A site that mixes aromatic rings with charged side chains poses a double problem: a binder has to cover the greasy surfaces without leaving nearby charges stranded from water. Such a site, built mostly of strands and loops, was the subject here, on a putative bacterial DNA-binding protein of the MmcQ/YjbR family. The binder was a nanobody, numbered sequentially along its chain. All structures and outcomes were computed, and none was measured by experiment.

Target sequence: MSALDTLLAHALTYPEAWEDHPWGETVVKVRQKIFVFLGREAGEGCHVTVKLPRSGPFALDMPNVAATGYGLGRAGWVTAKFAAGEDVPLDLLRGWVKESYQAVAPKKLATLLGA

Starting nanobody: QVQLVESGGGLVQAGGSLRLSCAASGRTSSIYVVGWFRQAPGKEREIVGAIRWRDGSTYYADSVRGRVTISRDYAQNTVYLQMNSLKPEDTAVYYCAANTWSGGSPARMLLGFEYWGQGTQVTVSS

Modelled complex:
Amino acid sequence: MSALDTLLAHALTYPEAWEDHPWGETVVKVRQKIFVFLGREAGEGCHVTVKLPRSGPFALDMPNVAATGYGLGRAGWVTAKFAAGEDVPLDLLRGWVKESYQAVAPKKLATLLGA
Amino acid sequence: QVQLVESGGGLVQAGGSLRLSCAASGRTSSIYVVGWFRQAPGKEREIVGAIRWRDGSTYYADSVRGRVTISRDYAQNTVYLQMNSLKPEDTAVYYCAANTWSGGSPARMLLGFEYWGQGTQVTVSS
Repeated sequence: MSALDTLLAHALTYPEAWEDHPWGETVVKVRQKIFVFLGREAGEGCHVTVKLPRSGPFALDMPNVAATGYGLGRAGWVTAKFAAGEDVPLDLLRGWVKESYQAVAPKKLATLLGA
Repeated sequence: QVQLVESGGGLVQAGGSLRLSCAASGRTSSIYVVGWFRQAPGKEREIVGAIRWRDGSTYYADSVRGRVTISRDYAQNTVYLQMNSLKPEDTAVYYCAANTWSGGSPARMLLGFEYWGQGTQVTVSS
């Protein structure tokens, strides 16, 4: 199971999460809002885009992580890129998906996850 | 710089149709994606759909899927939103927006747009 498949399965466990494919790119939404993008890079690499209001500063210190462009970085969105064969830190990324969900979802749904 | 001007809004009865236009000017050759958004009073602005400039492929939000069509007129640098089977719930200010930022994928551009029009009011009466 690829890292992307693992993160997709994880994202779909959140309340009212559902999968969509705008222009063929895999996203997961809560209601009408996207909380994670899961994309392939050229070759067998991948990228993950999430909203990190708490972990963003830490995430941005990593060399493969950049603020998402055109003002999305100021809203807390970051993109992490992984080359083919690169170790993907799945435990860290699952935590980031949870943080992004909590940031995007209606407060009632986010409260169901707890702190 | 890109400038966007919406037109075509107005009052329409439920079940009716309306076509909105978004005229782009300025550095229009740099546009990657044009989106249509709407905002009802007291609600958050939401995407209606978007069109990729180069290939004309479209994306539609679930709330309007099957009732709207987005298209582009190459000669006039204009994007259209055709709305059919209108409901009172479609009452909102409609905005067009554009991105010249490629972002590596058009889907990520859906998170934020650089250029916005002034909006055009659509009111659907029962």

In the starting model, the nanobody's A50, R52, S57 and Y59, from the CDR2 loop, joined P106 and L110, from CDR3, around target W23. Binder A107, R108 and L111 covered target F37, while binder W101 and E114 lay against target Y70.

The first step combined the binder replacements A50V, S57G, S105G and L111Y, which, per the model, probably impaired recognition severely. S57 had hydrogen-bonded to target W23, S105 had done so to target E25, and L111 had nestled among target I34, F37, L72 and W77. Lost hydroxyls or a crowded tyrosine could have been responsible, but the variant could not be placed reliably. The starting design was kept.

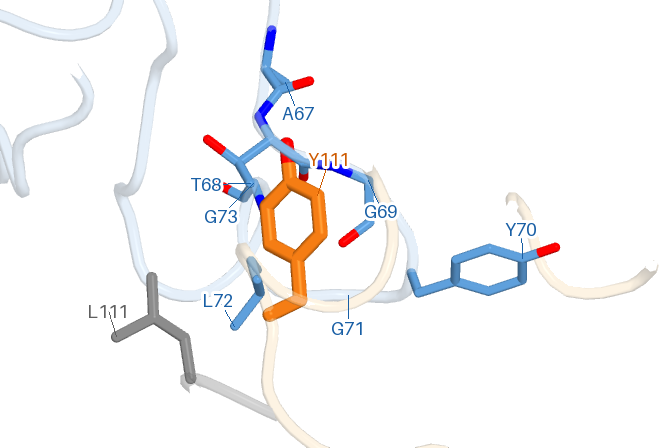
L111Y is overlaid on the earlier pose near target Y70 and L72, with the old side chain gray, the new one orange and the target blue. Here and below, any dashes link polar atoms that lie close in one sampled model; the text follows the consensus of the predictions, so the two can differ.

With G104L, S105T, R108I and G112R applied to CDR3, predicted binding rose sharply. L104 reached target H47 and K81, and T105 kept the hydrogen bond to target E25 while adding packing. I108 stayed on target F37 but gave up arginine's contacts with target T49 and T79. R112 hydrogen-bonded to the backbone of target Y70. Elsewhere, framework R65 gained a salt bridge to target D20, and S57 lost its side-chain bond to target W23. Side chains in place of glycines plausibly filled empty space, though no replacement could be credited alone. This became the best design so far.

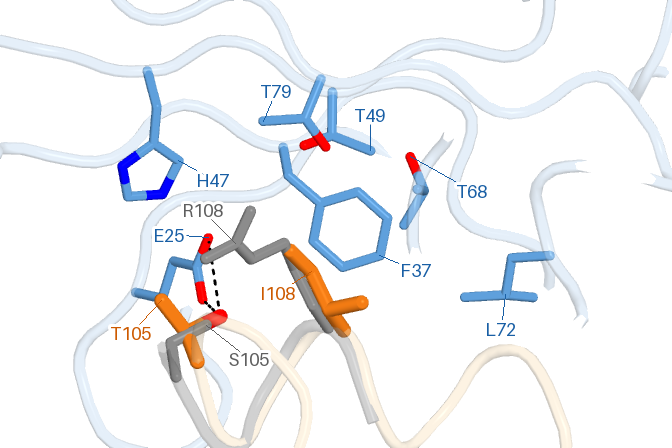
R108I and S105T are shown with target E25, F37, T49 and T79.

Swapping in I51P and S102T left a much weaker predicted binder, and both were dropped. I51 had only grazed target W23 and S102 had no lasting partner, so contacts did not explain the loss. Proline may have distorted the CDR2 backbone, though there was no dependable pose to inspect.

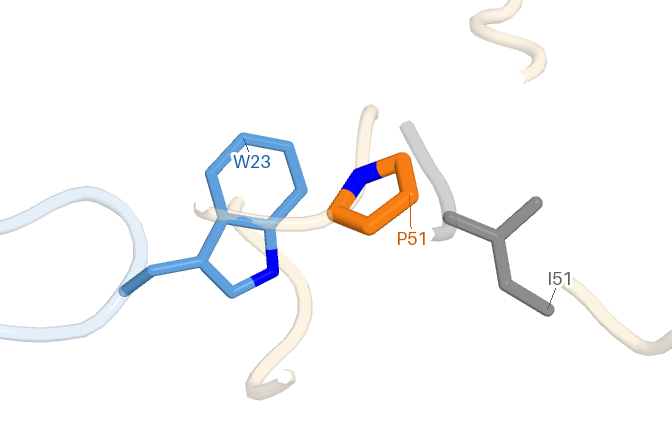
I51P is superimposed on the earlier pose beside target W23.

For R52S, L104M, L111V and R112K, the computed result was a large loss relative to the best design so far, which stood. The docking was uncertain, but shorter side chains might have withdrawn position 52 from target W23 and position 111 from target F37, L72 and W77. Lysine also keeps arginine's charge without its hydrogen-bonding geometry.

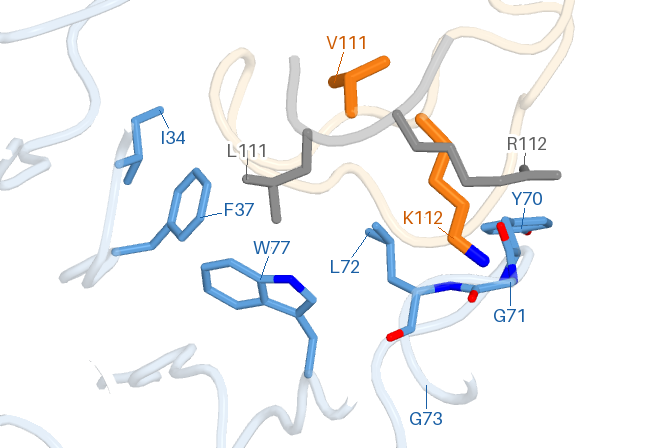
L111V and R112K are laid onto the earlier pose near target F37, Y70, L72 and W77.

Adding A50T, S57A, Y59F and I108F was expected to make binding far weaker, and none was retained. Y59 had hydrogen-bonded to target D20 and K29, which phenylalanine, lacking the hydroxyl, cannot do. Without a trustworthy pose, the changes beside target W23 and the larger side chain facing target F37 were also suspects.

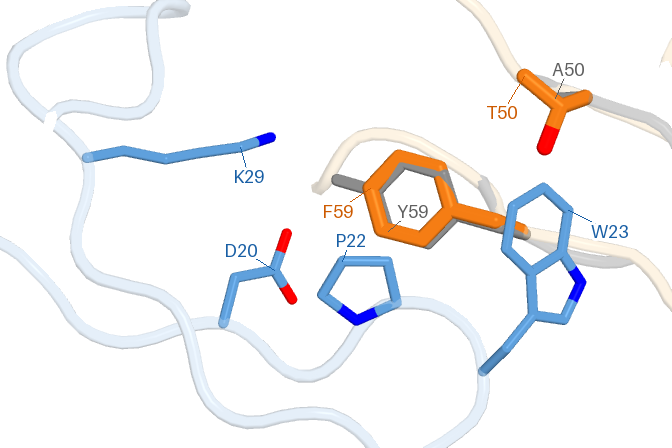
Y59F and A50T are overlaid on the earlier pose with target D20, P22, W23 and K29.

The next step, T100E with the reversions T105S and R112G, was modelled as a probable improvement. T100 had lacked a steady partner, whereas E100 hydrogen-bonded through its own backbone to target Y70. Binder N99 and S102 settled against that tyrosine as W101 left it, and S57 regained its bond to target W23. These gains apparently outweighed the loss of T105's packing and R112's hydrogen bond. The variant became the best design so far.

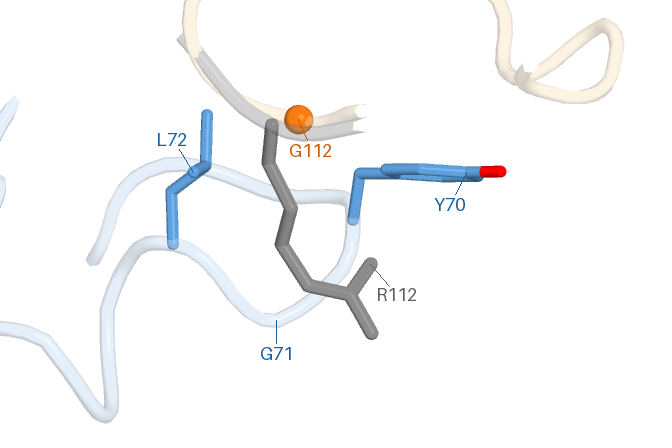
R112G is shown beside target Y70, G71 and L72.

According to the model, Y59H and N99Q probably damaged recognition badly, so they were set aside. H59 still bonded to target K29 and touched target P22 and W23, but no longer reached target D20. Q99 remained against target Y70, yet neighbouring E100 lost its backbone bond there. Either missing bond could have mattered.

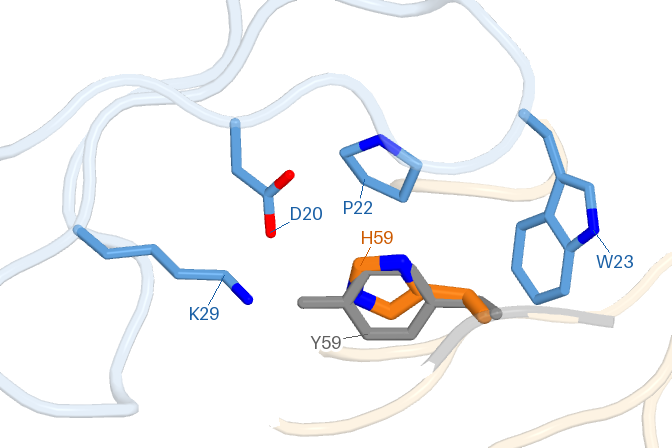
Y59H is shown among target D20, P22, W23 and K29.

When R52I, S57I, E100R and L110Y were applied, predicted binding fell steeply, and the design stayed as it was. No convincing complex emerged. R52, S57 and L110 had all touched target W23, so the fit around that ring may have suffered, while position 100 reversed its charge beside target Y70.

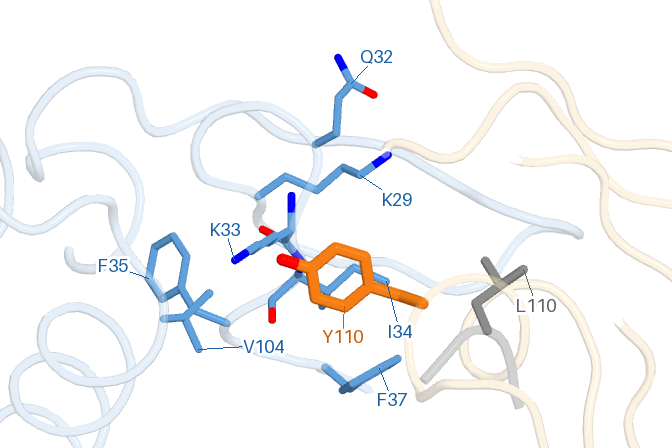
L110Y is placed on the earlier pose near target K29, K33, I34 and F37.

Introducing T58W, S102V, M109F and L111Q gave a far poorer binder in the prediction, and it was discarded. Glutamine would have put a polar amide where leucine met target F37, L72 and W77, and the other replacements added bulk near target W23 and Y70. With the pose unresolved, these remained possibilities only.

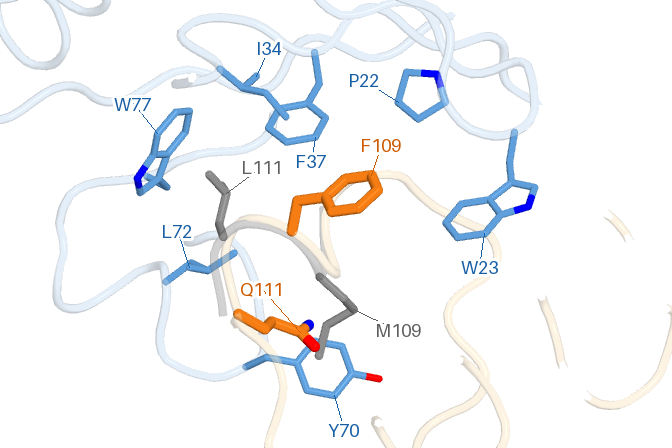
L111Q and M109F are shown with target W23, F37, Y70, L72 and W77.

The variant with E100K, L104D, A107G and I108G came out far below the best design so far in computed binding and was not kept. The glycines surrendered nearly all of their positions' packing on target F37, and K100 lost the backbone bond to target Y70. The nanobody shifted, separating S105 from target E25 and P106 from target W23. New contacts, including M109 against target W23, apparently did not compensate.

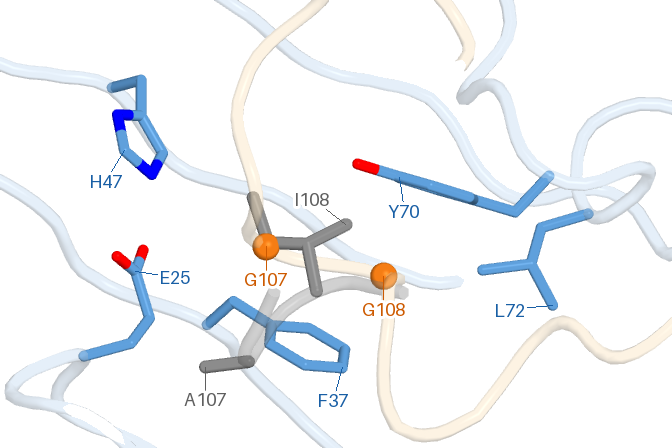
A107G and I108G are shown near target E25, F37 and Y70, with the old binder laid onto the new pose.

Adding Y59R, E100N, L104F and I108Y was predicted to weaken binding greatly, and they went no further. Arginine would have brought a positive charge near target K29, where tyrosine had offered a hydrogen bond, and Y108 may have been too large beside target F37. The model offered no firm arrangement to test either idea.

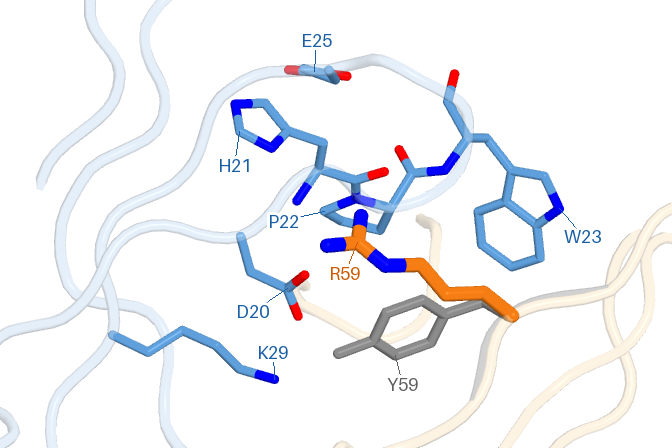
Y59R is superimposed on the earlier pose near target D20, W23, E25 and K29.

Y59H, N99E, I108F and L111F together were modelled as a probable, severe impairment and were rejected. Histidine had already failed to reach target D20, and the phenylalanines may have overfilled the space that aliphatic side chains had occupied on target F37. Again the placement was too uncertain to tell.

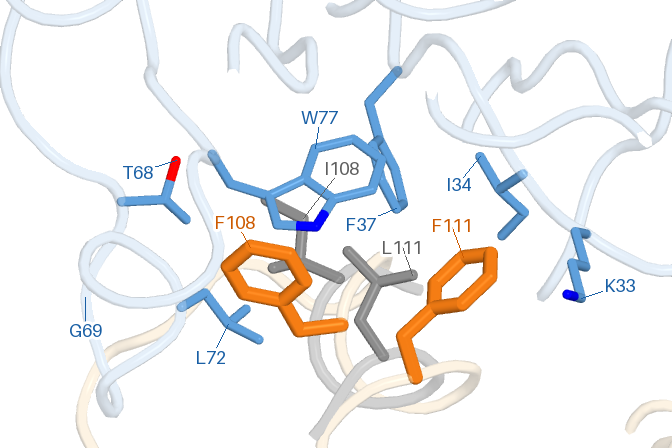
L111F and I108F are overlaid on the earlier pose with target I34, F37, L72 and W77.

Per the model, Y59D, P106I, I108Y and G112S probably hurt recognition greatly, so the best design so far was unchanged. Aspartate would have removed a ring from target P22 and W23 and set a like charge near target D20. Losing P106 could also have loosened CDR3 against target W23, although no settled pose showed this.

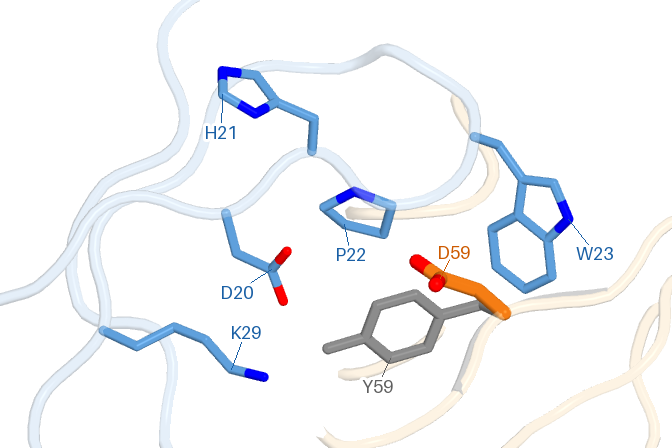
Y59D is laid onto the earlier pose beside target D20, P22, W23 and K29.

With E100D and I108L applied, predicted binding dropped a long way, and neither was carried forward. L108 still covered target F37 and also reached target T49. The shorter D100, however, lost steady contact with the target, and binder E114 lost a hydrogen bond to target Y70. That made position 100 the likelier cause, though the replacements were not tested separately.

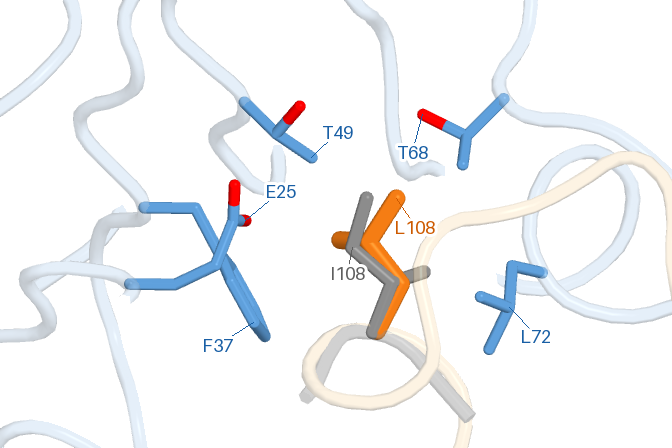
I108L is shown with target E25, F37, T49 and L72.

Swapping in S105T and G112R left a stronger predicted binder, and both were kept. Threonine's extra methyl group plausibly supplied the added packing on target E25, where the hydrogen bond persisted. Where glycine had only brushed the target, R112 lay against target Y70 and bonded to its backbone. Binder L104 also gained contact with target T68.

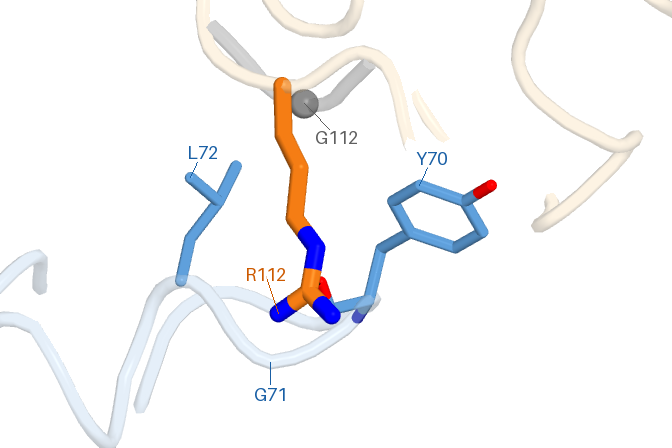
G112R is shown beside target Y70, G71 and L72.

This was the best design overall, predicted to bind far better than the start, with a confidently modelled interface. It carried T100E, G104L, S105T, R108I and G112R. Because it differed from the second step's design only by T100E, that replacement could be credited with a predicted gain of its own. The pair of reversions that first accompanied it had been a cost hidden within an improvement.

Final nanobody: QVQLVESGGGLVQAGGSLRLSCAASGRTSSIYVVGWFRQAPGKEREIVGAIRWRDGSTYYADSVRGRVTISRDYAQNTVYLQMNSLKPEDTAVYYCAANEWSGLTPAIMLLRFEYWGQGTQVTVSS

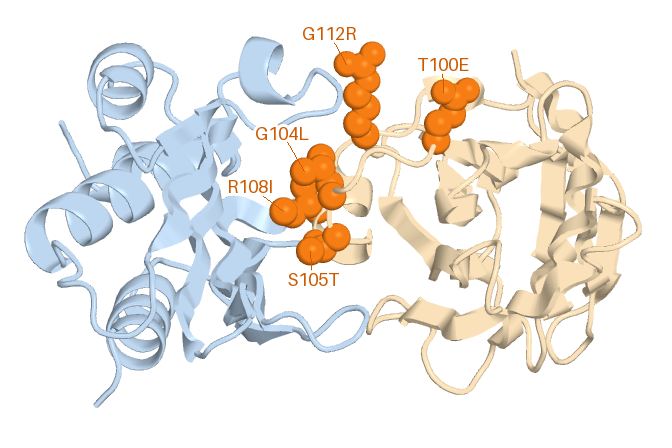
The final complex is shown with the target pale blue, the binder pale orange and the side chains that differ from the start as orange spheres.

The predictions favored a binder that engaged target W23, F37 and Y70 together. Around W23, they favored keeping binder A50, R52, S57, P106 and L110, with tyrosine at 59 supplying both a ring and a hydroxyl for target D20 and K29. On F37, they favored the aliphatic binder residues A107, I108 and L111, with a small hydroxyl side chain at 105 for target E25. Along the Y70 loop, they favored glutamate at binder position 100, accompanied by leucine at 104 and arginine at 112. The changes to avoid, tentatively because all came in combinations, were aromatics at 108 or 111, a smaller or polar residue at 111, glycines facing target F37, proline at 51, and replacement of Y59 or E100.